# Side-chain requirements of an antibody interface with a DUF6883 domain

The antibody Fv studied here covered a mixed surface of a bacterial DUF6883 domain-containing protein: strands bearing polar and aliphatic side chains, a helical patch with aromatic residues, and the hydrophobic C-terminus. All structures and binding outcomes below came from computation, not experiment.

Target sequence: MELPNAGSAIVTTDKLRAYLLSDAHPVGQYKALFFKNLGYDEADADILRQDLLNIAAEQEISDSQQSAYGTKYIVDGPVRTPSGNEVSIRTVWIVESGTSEPRLVTAYPI

Starting design: VH: QVQLVQSGAEVKKPGASVKVSCKASGYTFTSYGINWVRQAPGQGLEWMGEILPNINITYYDEKFQGRVTMTRDTSISTAYMELSRLRSDDTAVYYCARLDHPESDSPDYWGQGTTVTVSS VL: DIQMTQSPSFLSASVGDRVTITCRASQSIISQLAWYQQKPEKAPKRLIYKVSNLASGVPSRFSGSGSGTEFTLTISSLQPEDFATYYCQQKDGPFTTFGQGTKLEIK

Structure prediction before any mutation:
Amino acid sequence: MELPNAGSAIVTTDKLRAYLLSDAHPVGQYKALFFKNLGYDEADADILRQDLLNIAAEQEISDSQQSAYGTKYIVDGPVRTPSGNEVSIRTVWIVESGTSEPRLVTAYPI
Amino acid sequence: QVQLVQSGAEVKKPGASVKVSCKASGYTFTSYGINWVRQAPGQGLEWMGEILPNINITYYDEKFQGRVTMTRDTSISTAYMELSRLRSDDTAVYYCARLDHPESDSPDYWGQGTTVTVSS
Amino acid sequence: DIQMTQSPSFLSASVGDRVTITCRASQSIISQLAWYQQKPEKAPKRLIYKVSNLASGVPSRFSGSGSGTEFTLTISSLQPEDFATYYCQQKDGPFTTFGQGTKLEIK
């Protein structure tokens, strides 16, 4: 089963720069090391966005969970990182109640 | 047959460090995560962290940040957990366990455990 | 972080009884929940993964169910060898949490 409305999936600039790739935030800094160790720097934010969006569009849902606030989906898929490695990334998406577009919650290597 | 064999029991003084090894066999070491879980006497299971051996990425529980270091040597299929600045409440059995993220996202095979005793 | 609370903390039952152990999450979780059995001085053994999948070699009297915030492990006909402590386990992103455990004693 595919992520609903995967073609309209959203990865916000704040998610990319302040959460996944940030050097400046104490908590975000620890999380940003995961993607920076894979070869993404802040100049690669658009590449990372596209890699995450490709996972959403090309891969099947690994798991999902409904709640009163919406549905979360896990979609796992490979990326070829800027460092040249192929790595599996777990992406977590939410479709909030009353909305249709999946929005990235988090992503991390597995 | 999958096996995780851990190093032997350790007795340490407060302030020291301990490094526990976990040698894997019977599967492709780099295809699975290695979790570290401890259990103090009479207490429950406490997750400490995970290492992804293929890409050398670590995830640590907040409680152990700054004191724990997880490493691996893929040439000998071995994972390591080092805990520094030991305190008496670090006395526990320390387990390593294998995890297959795509299939189950939960540890499936466990090492035999390593008893670490911290006493003055 | 998501907290996992098991109930009951202690349970005493007779051989042949149906036993149910509950694990509650502080927030709704995706269905990556597992159950473990641990006997004294032994490593934990996985019984159930992904809520309801029976791990290899585990007797069919064990089953799991649940969704959202509430999950159960059921032993349909308790056997003497089921004396143990039982733990639930979940993941929140890359981070794992175990429940505090349920000790099952056989009458």
């Amino acid at each position: 089963m595919e992520l609903p409305n995967a073609g309209s999936a959203i990865v916000t600039t704040d998610k990319l720069r302040a959460y996944l790739l940030s050097d400046a935030h104490p908590v975000g800094q620890y999380k940003a090391l995961f993607f920076k160790n894979l070869g993404y720097d802040e100049a690669d934010a658009d590449i990372l966005r596209q890699d995450l969006l490709n996972i959403a569009a090309e891969q099947e849902i690994s798991d999902s969970q409904q709640s009163a606030y919406g549905t979360k989906y896990i979609v796992d898929g490979p990326v070829r990182t800027p460092s040249g490695n192929e790595v599996s990334i777990r992406t977590v998406w939410i479709v909030e109640s009353g909305t249709s577009e999946p929005r990235l919650v988090t992503a991390y290597p597995i | 047959q999958v096996q995780l064999v851990q190093s032997g029991a350790e007795v340490k003084k407060p302030g020291a460090s301990v490094k526990v090894s976990c040698k894997a066999s019977g599967y492709t070491f780099t295809s699975y995560g290695i979790n570290w879980v401890r259990q103090a006497p009479g207490q429950g299971l406490e997750w400490m962290g995970e290492i992804l051996p293929n890409i050398n990425i670590t995830y640590y529980d907040e409680k152990f940040q700054g004191r724990v270091t997880m490493t691996r040597d893929t040439s000998i299929s071995t994972a390591y957990m080092e805990l520094s600045r030991l305190r008496s409440d670090d006395t526990a059995v320390y387990y390593c366990a294998r995890l297959d993220h795509p299939e189950s996202d939960s540890p499936d095979y466990w090492g035999q455990g390593t008893t670490v005793t911290v006493s003055s | 972080d998501i907290q996992m609370t098991q109930s009951p903390s202690f349970l005493s039952a007779s051989v042949g009884d149906r036993v149910t152990i509950t694990c509650r999450a502080s927030q709704s979780i995706i269905s990556q929940l597992a159950w473990y059995q641990q006997k004294p001085e032994k490593a934990p053994k996985r019984l159930i993964y992904k809520v309801s999948n029976l791990a290899s070699g585990v007797p069919s009297r064990f089953s799991g169910s649940g969704s959202g915030t509430e999950f159960t492990l059921t032993i349909s006909s308790l056997q003497p060898e089921d004396f143990a402590t039982y733990y639930c386990q979940q993941k929140d992103g890359p981070f794992t949490t175990f429940g505090q455990g349920t000790k099952l004693e056989i009458k």

Numbering is sequential along each chain, and residues labelled heavy or light belong to the binder. Initially, heavy CDR-H2 lay against target Phe34, Val87, Pro109 and Ile110, while heavy CDR-H3 engaged target Arg90 and Ile110. Light CDR-L1 covered target Asp63, Gln65, Lys72 and Ile74, and light CDR-L3 met target Tyr108. Each variant was made from and compared with the current lead, at first the starting design.

## The target's C-terminus and neighbouring strands

Heavy p.Leu52Tyr + heavy p.His101Gln + light p.Gly93Tyr decreased predicted affinity. Heavy Tyr52 only grazed target Pro109, whereas leucine had packed against Pro109 and Ile110, and heavy Gln101 lost the backbone hydrogen bond to target Arg90. Light Tyr93 traded a backbone bond to target Tyr108 for packing on Lys31, Tyr108 and Pro109. The pose shifted, perhaps to accommodate the added rings.

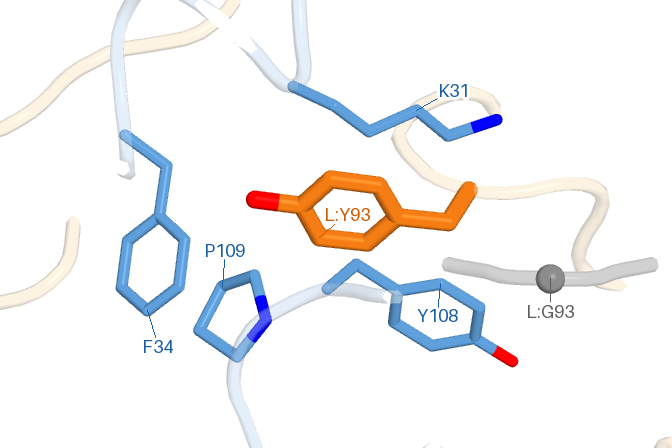
Light p.Gly93Tyr is shown with the old residue gray, the new one orange, and target Lys31, Phe34, Tyr108 and Pro109 blue. The close-ups each come from a single predicted structure, whose polar contacts are dashed; the text goes by what most predictions agree on, which may be fewer bonds.

Light p.Ser31Gln left predicted affinity essentially unchanged. Serine had skimmed target Asp63, Ser64 and Gln65; the longer glutamine rested against Gln65, without evident benefit.

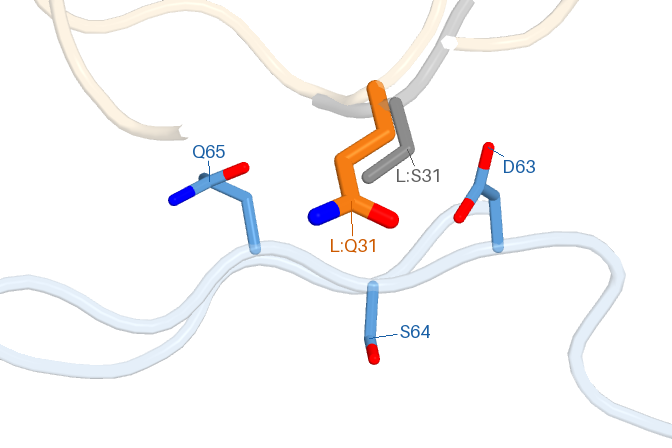
Light p.Ser31Gln is shown beside target Asp63, Ser64 and Gln65.

The light p.Pro94Ala variant was predicted to bind more weakly. Alanine kept proline's contact with target Tyr108 and added Phe34, although light Ile30 lost target Gln65. Proline's ring may have mattered chiefly by restraining the loop.

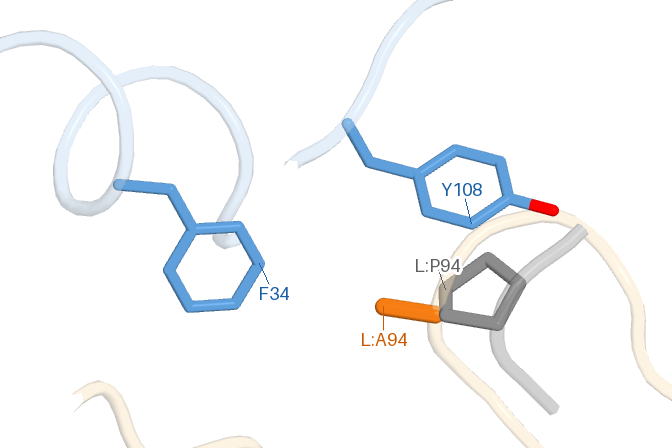
Light p.Pro94Ala appears with target Phe34 and Tyr108.

With light p.Gln32Asn, predicted affinity held about steady. The shorter amide gave up a marginal contact with target Asp63, which gained a hydrogen bond from light Ser31.

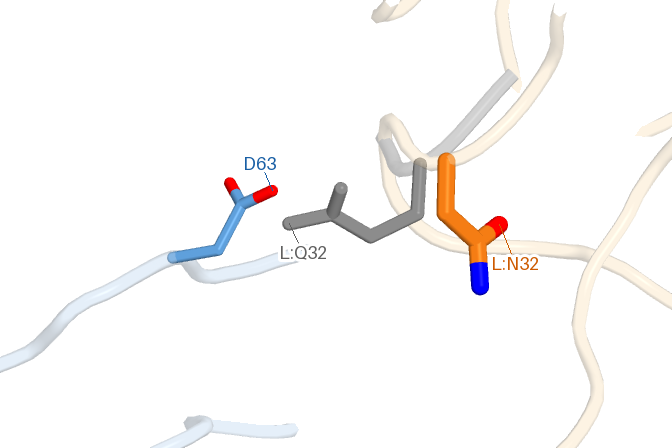
Light p.Gln32Asn is shown near target Asp63.

Predicted affinity fell sharply with heavy p.Thr58Tyr + heavy p.Tyr59Arg + light p.Ile29Ala, and no reliable pose emerged. Heavy Tyr59 had packed against target Phe34 and hydrogen-bonded to the Pro109 backbone, while the other replaced residues scarcely reached the target. A charge beside this hydrophobic patch was a plausible but unisolated cause. The starting design remained the current lead.

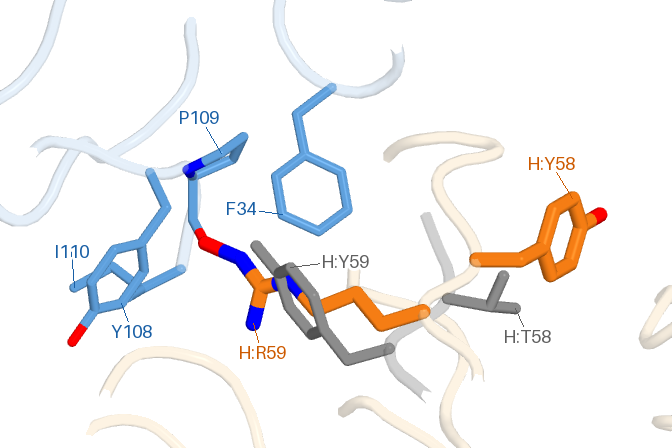
Heavy p.Thr58Tyr + heavy p.Tyr59Arg are shown with target Phe34, Tyr108, Pro109 and Ile110.

## The light-chain loops from target Asp63 to Tyr108

Heavy p.Glu103Arg + light p.Ile30Leu + light p.Asp92Phe increased predicted affinity, and this variant became the current lead. Light Asp92 had made no stable contact, whereas phenylalanine packed against target Ile74 and formed a backbone hydrogen bond to Tyr108. Light Leu30 exchanged target Lys72 for Ser64, keeping Asp63, Gln65 and Ile74. Nearby, light Ser31 gained a hydrogen bond to target Asp63, and light Gln32 reached target Ile74.

Heavy position 103 had no lasting contact before or after, and heavy His101 lost its bond to target Arg90. Better hydrophobic coverage of target Ile74 offered a reasonable explanation, although no single mutation could be credited.

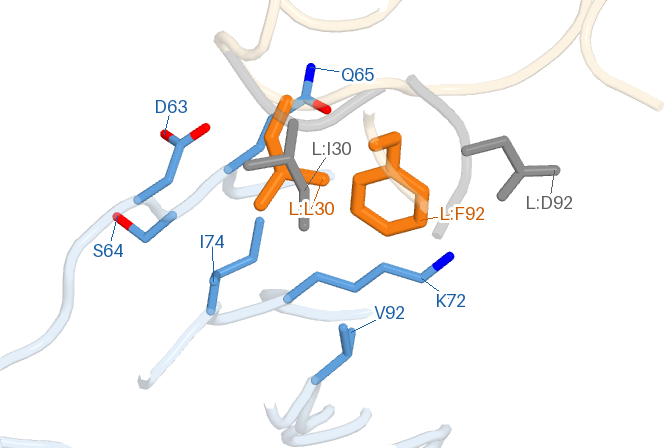
Light p.Ile30Leu + light p.Asp92Phe appear with target Asp63, Ser64, Gln65, Lys72, Ile74 and Val92.

Light p.Leu30Ile + light p.Ser31Phe + light p.Phe92His gave a poorer predicted binder. Light Phe31 replaced hydrogen bonds to target Asp63 with packing, while light His92 lost both target Ile74 and Tyr108. In the shifted pose, light Gln32 also released target Asp63 and Ile74. A new backbone bond from light Ile29 to target Gln65 apparently did not compensate.

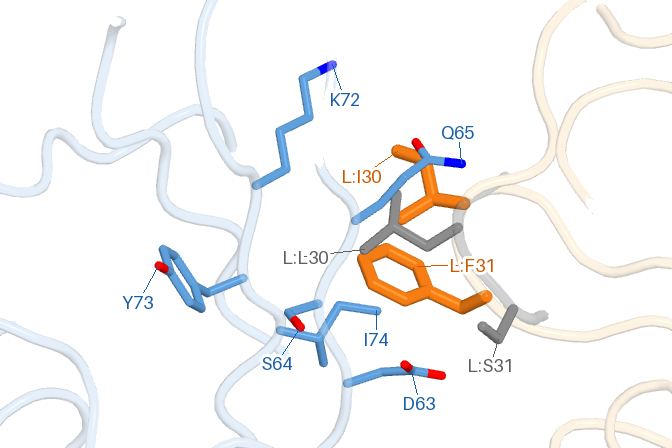
Light p.Leu30Ile + light p.Ser31Phe are shown against target Asp63 to Gln65 and Lys72 to Ile74.

Heavy p.Thr58Ile + light p.Ser28Tyr + light p.Pro94Thr was expected to reduce affinity greatly. Light Ser28 had hydrogen-bonded to target Gln65, light Pro94 had rested on target Tyr108, and heavy Thr58 had only brushed target Phe34. The variant could not be placed with confidence, though the earlier alanine result suggested that removing proline contributed.

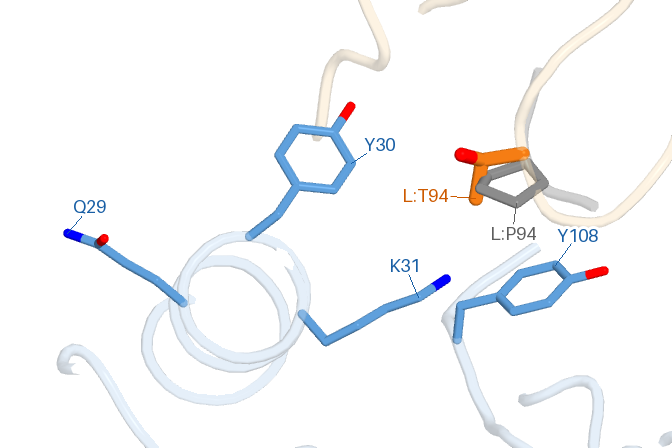
Light p.Pro94Thr appears with target Gln29, Tyr30, Lys31 and Tyr108.

## CDR-H2 and the hydrophobic surface

Predicted affinity changed little with heavy p.Leu52Ile + heavy p.Tyr59Ala + heavy p.Asp105Ser, which was not carried forward. Heavy Ile52 preserved packing on target Pro109 and Ile110. Heavy Ala59 still touched target Phe34 but lacked the hydroxyl for bonding to Pro109, and heavy Ser105 replaced the salt bridge to target Arg90 with a hydrogen bond. New packing elsewhere, including light Phe92 on target Val92, may have offset these losses.

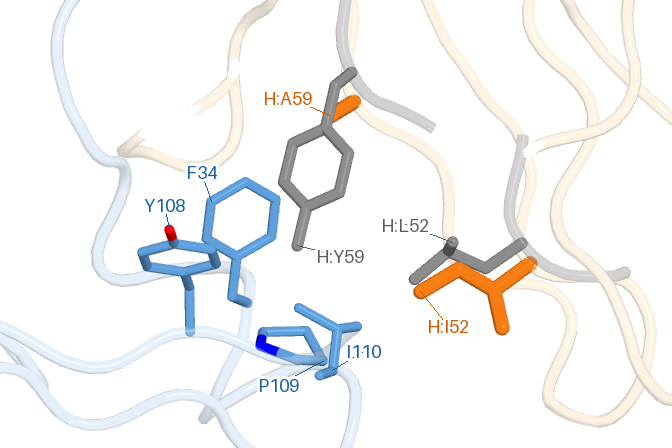
Heavy p.Leu52Ile + heavy p.Tyr59Ala are shown with target Phe34, Tyr108, Pro109 and Ile110.

The variant heavy p.Leu52Val + heavy p.Ile55Leu + light p.Gly93Tyr was predicted to bind far more weakly. The original heavy residues had covered target Pro109, Ile110 and Val87, and light Gly93 had bonded through its backbone to target Tyr108. No dependable pose showed what replaced these contacts. Tyrosine at light position 93 had again accompanied a loss, suggesting, without proving, a need for glycine's small size or backbone freedom.

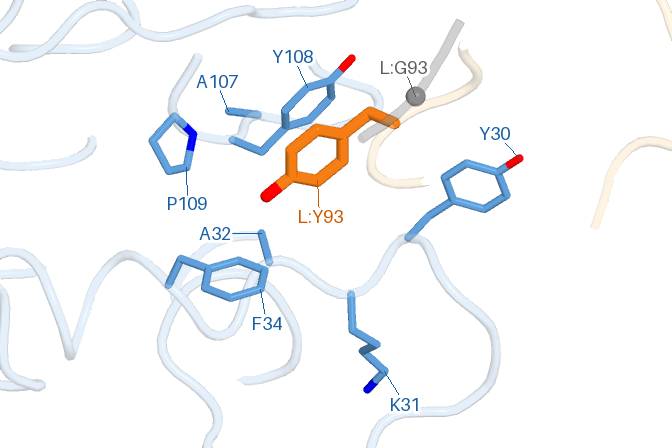
Light p.Gly93Tyr is laid onto the earlier design's pose, near target Tyr30, Lys31, Phe34, Tyr108 and Pro109.

## CDR-L1 and CDR-L3

Light p.Ser28Leu + light p.Leu30Ala + light p.Phe95Asn caused a large decrease in predicted affinity. Light Leu28 touched target Gln65 without serine's hydrogen bond. Light Ala30 made only a backbone bond to target Gln65, surrendering leucine's broad packing across the strands. Light Asn95 lost a faint contact with target Tyr30, and light Phe92 lost its bond to target Tyr108. Reduced strand coverage probably contributed.

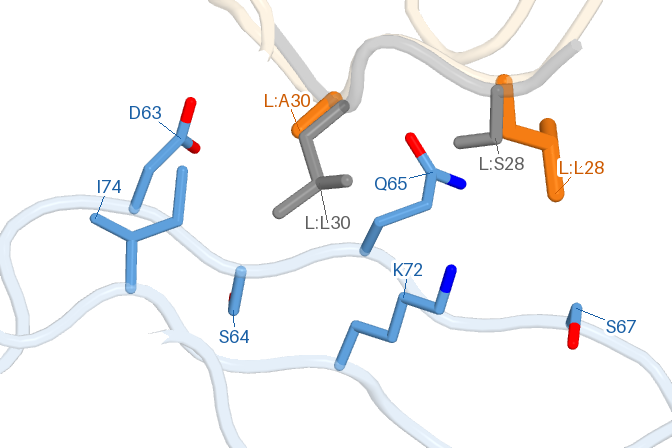
Light p.Ser28Leu + light p.Leu30Ala appear with target Asp63, Ser64, Gln65, Ser67, Lys72 and Ile74.

Light p.Pro94Glu alone produced a much poorer predicted binder, with no trustworthy pose. A flexible, charged side chain had replaced the rigid ring lying against target Tyr108. Together with the alanine and threonine variants, this pointed to a role for proline in shaping the loop.

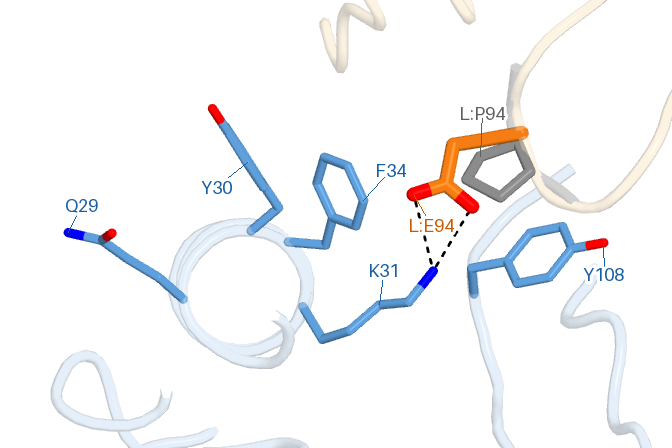
Light p.Pro94Glu is shown with target Gln29, Tyr30, Lys31, Phe34 and Tyr108.

Predicted affinity fell with light p.Ser31Phe on its own. Serine's backbone and side-chain hydrogen bonds to target Asp63 gave way to packing on Asp63, Gln65, Lys72 and Ile74. The pose moved, giving CDR-H3 new hydrogen bonds but separating heavy Ile57 from target Phe34 and Pro109. Since glutamine had been tolerated in the starting design, this site seemed to prefer polar residues to a bulky ring.

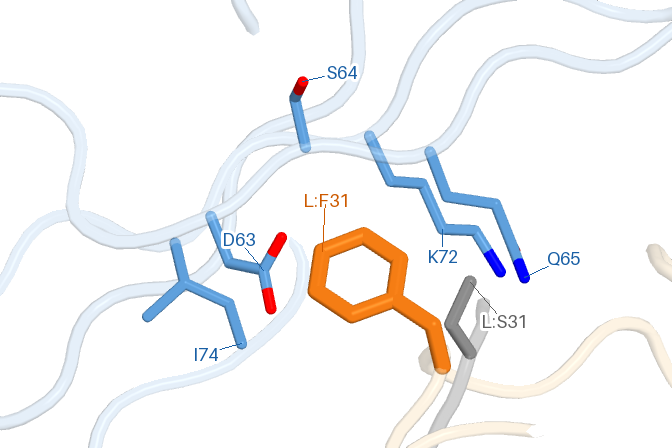
Light p.Ser31Phe is shown with the old binder laid onto the new pose, beside target Asp63, Ser64, Gln65, Lys72 and Ile74.

## The heavy-chain loops near target Arg90 and Ile110

With heavy p.Pro102Lys, predicted affinity rose, and the variant became the current lead. Neither proline nor lysine made a persistent target contact, so the effect appeared indirect. Heavy His101 regained its backbone bond to target Arg90, and light framework Gly68 formed one to target Gln65, while light Phe92 lost its bond to target Tyr108. Removing proline may have let CDR-H3 settle differently.

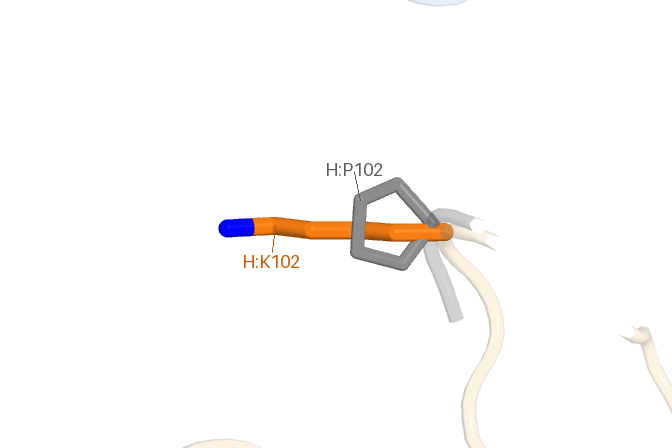
Heavy p.Pro102Lys is shown with no target residue close enough to be drawn.

Heavy p.Leu52Asp was expected to reduce affinity severely and yielded no credible pose. Leucine had lain against target Pro109 and Ile110, whose nonpolar side chains would presumably offer little compensation for stripping water from a carboxylate.

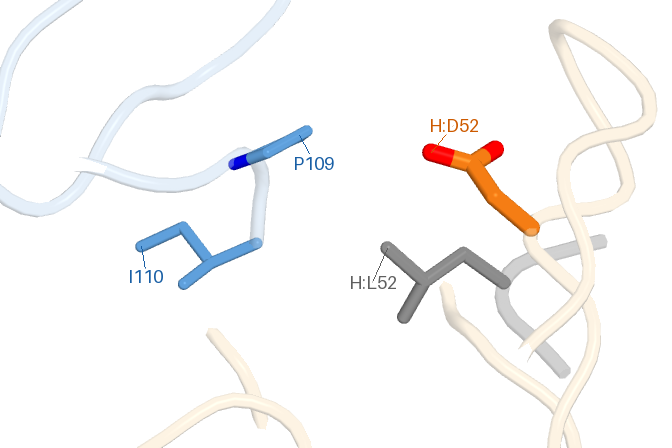
Heavy p.Leu52Asp appears beside target Pro109 and Ile110.

## The interface as a whole

The best design carried heavy p.Pro102Lys + heavy p.Glu103Arg + light p.Ile30Leu + light p.Asp92Phe. It was predicted to bind far more tightly than the starting design, with moderate confidence in the modelled interface.

Final design: VH: QVQLVQSGAEVKKPGASVKVSCKASGYTFTSYGINWVRQAPGQGLEWMGEILPNINITYYDEKFQGRVTMTRDTSISTAYMELSRLRSDDTAVYYCARLDHKRSDSPDYWGQGTTVTVSS VL: DIQMTQSPSFLSASVGDRVTITCRASQSILSQLAWYQQKPEKAPKRLIYKVSNLASGVPSRFSGSGSGTEFTLTISSLQPEDFATYYCQQKFGPFTTFGQGTKLEIK

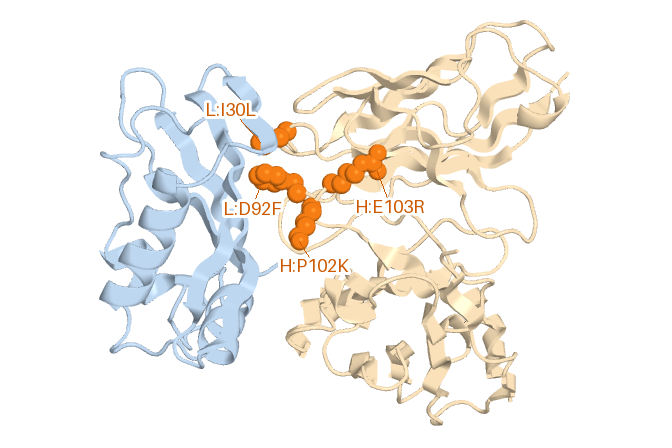
The final complex is shown with the target pale blue, the binder pale orange, and side chains differing from the start as orange spheres.

On the target's strands, the predictions favored broad hydrophobic coverage edged by hydrogen bonds: light Leu30 and Phe92, introduced together, over target Ile74, and a polar light Ser31 beside target Asp63. At target Tyr108, they favored light Pro94 and, less certainly, light Gly93.

In the heavy chain, they favored leucine or isoleucine at position 52 against target Pro109 and Ile110. Heavy Ile55 covered target Val87, while heavy Ile57 and Tyr59 covered target Phe34. Target Arg90 was held by heavy Asp105 and the heavy His101 backbone, with lysine preferred to proline at heavy position 102. Alanine at heavy 59 and serine at heavy 105 were tolerated in combination.

The predictions argued most directly against aspartate at heavy 52, phenylalanine at light 31 and replacement of light Pro94. Tyrosine at light 93, alanine at light 30 and arginine at heavy 59 were also disfavored, but only on evidence from combined mutations.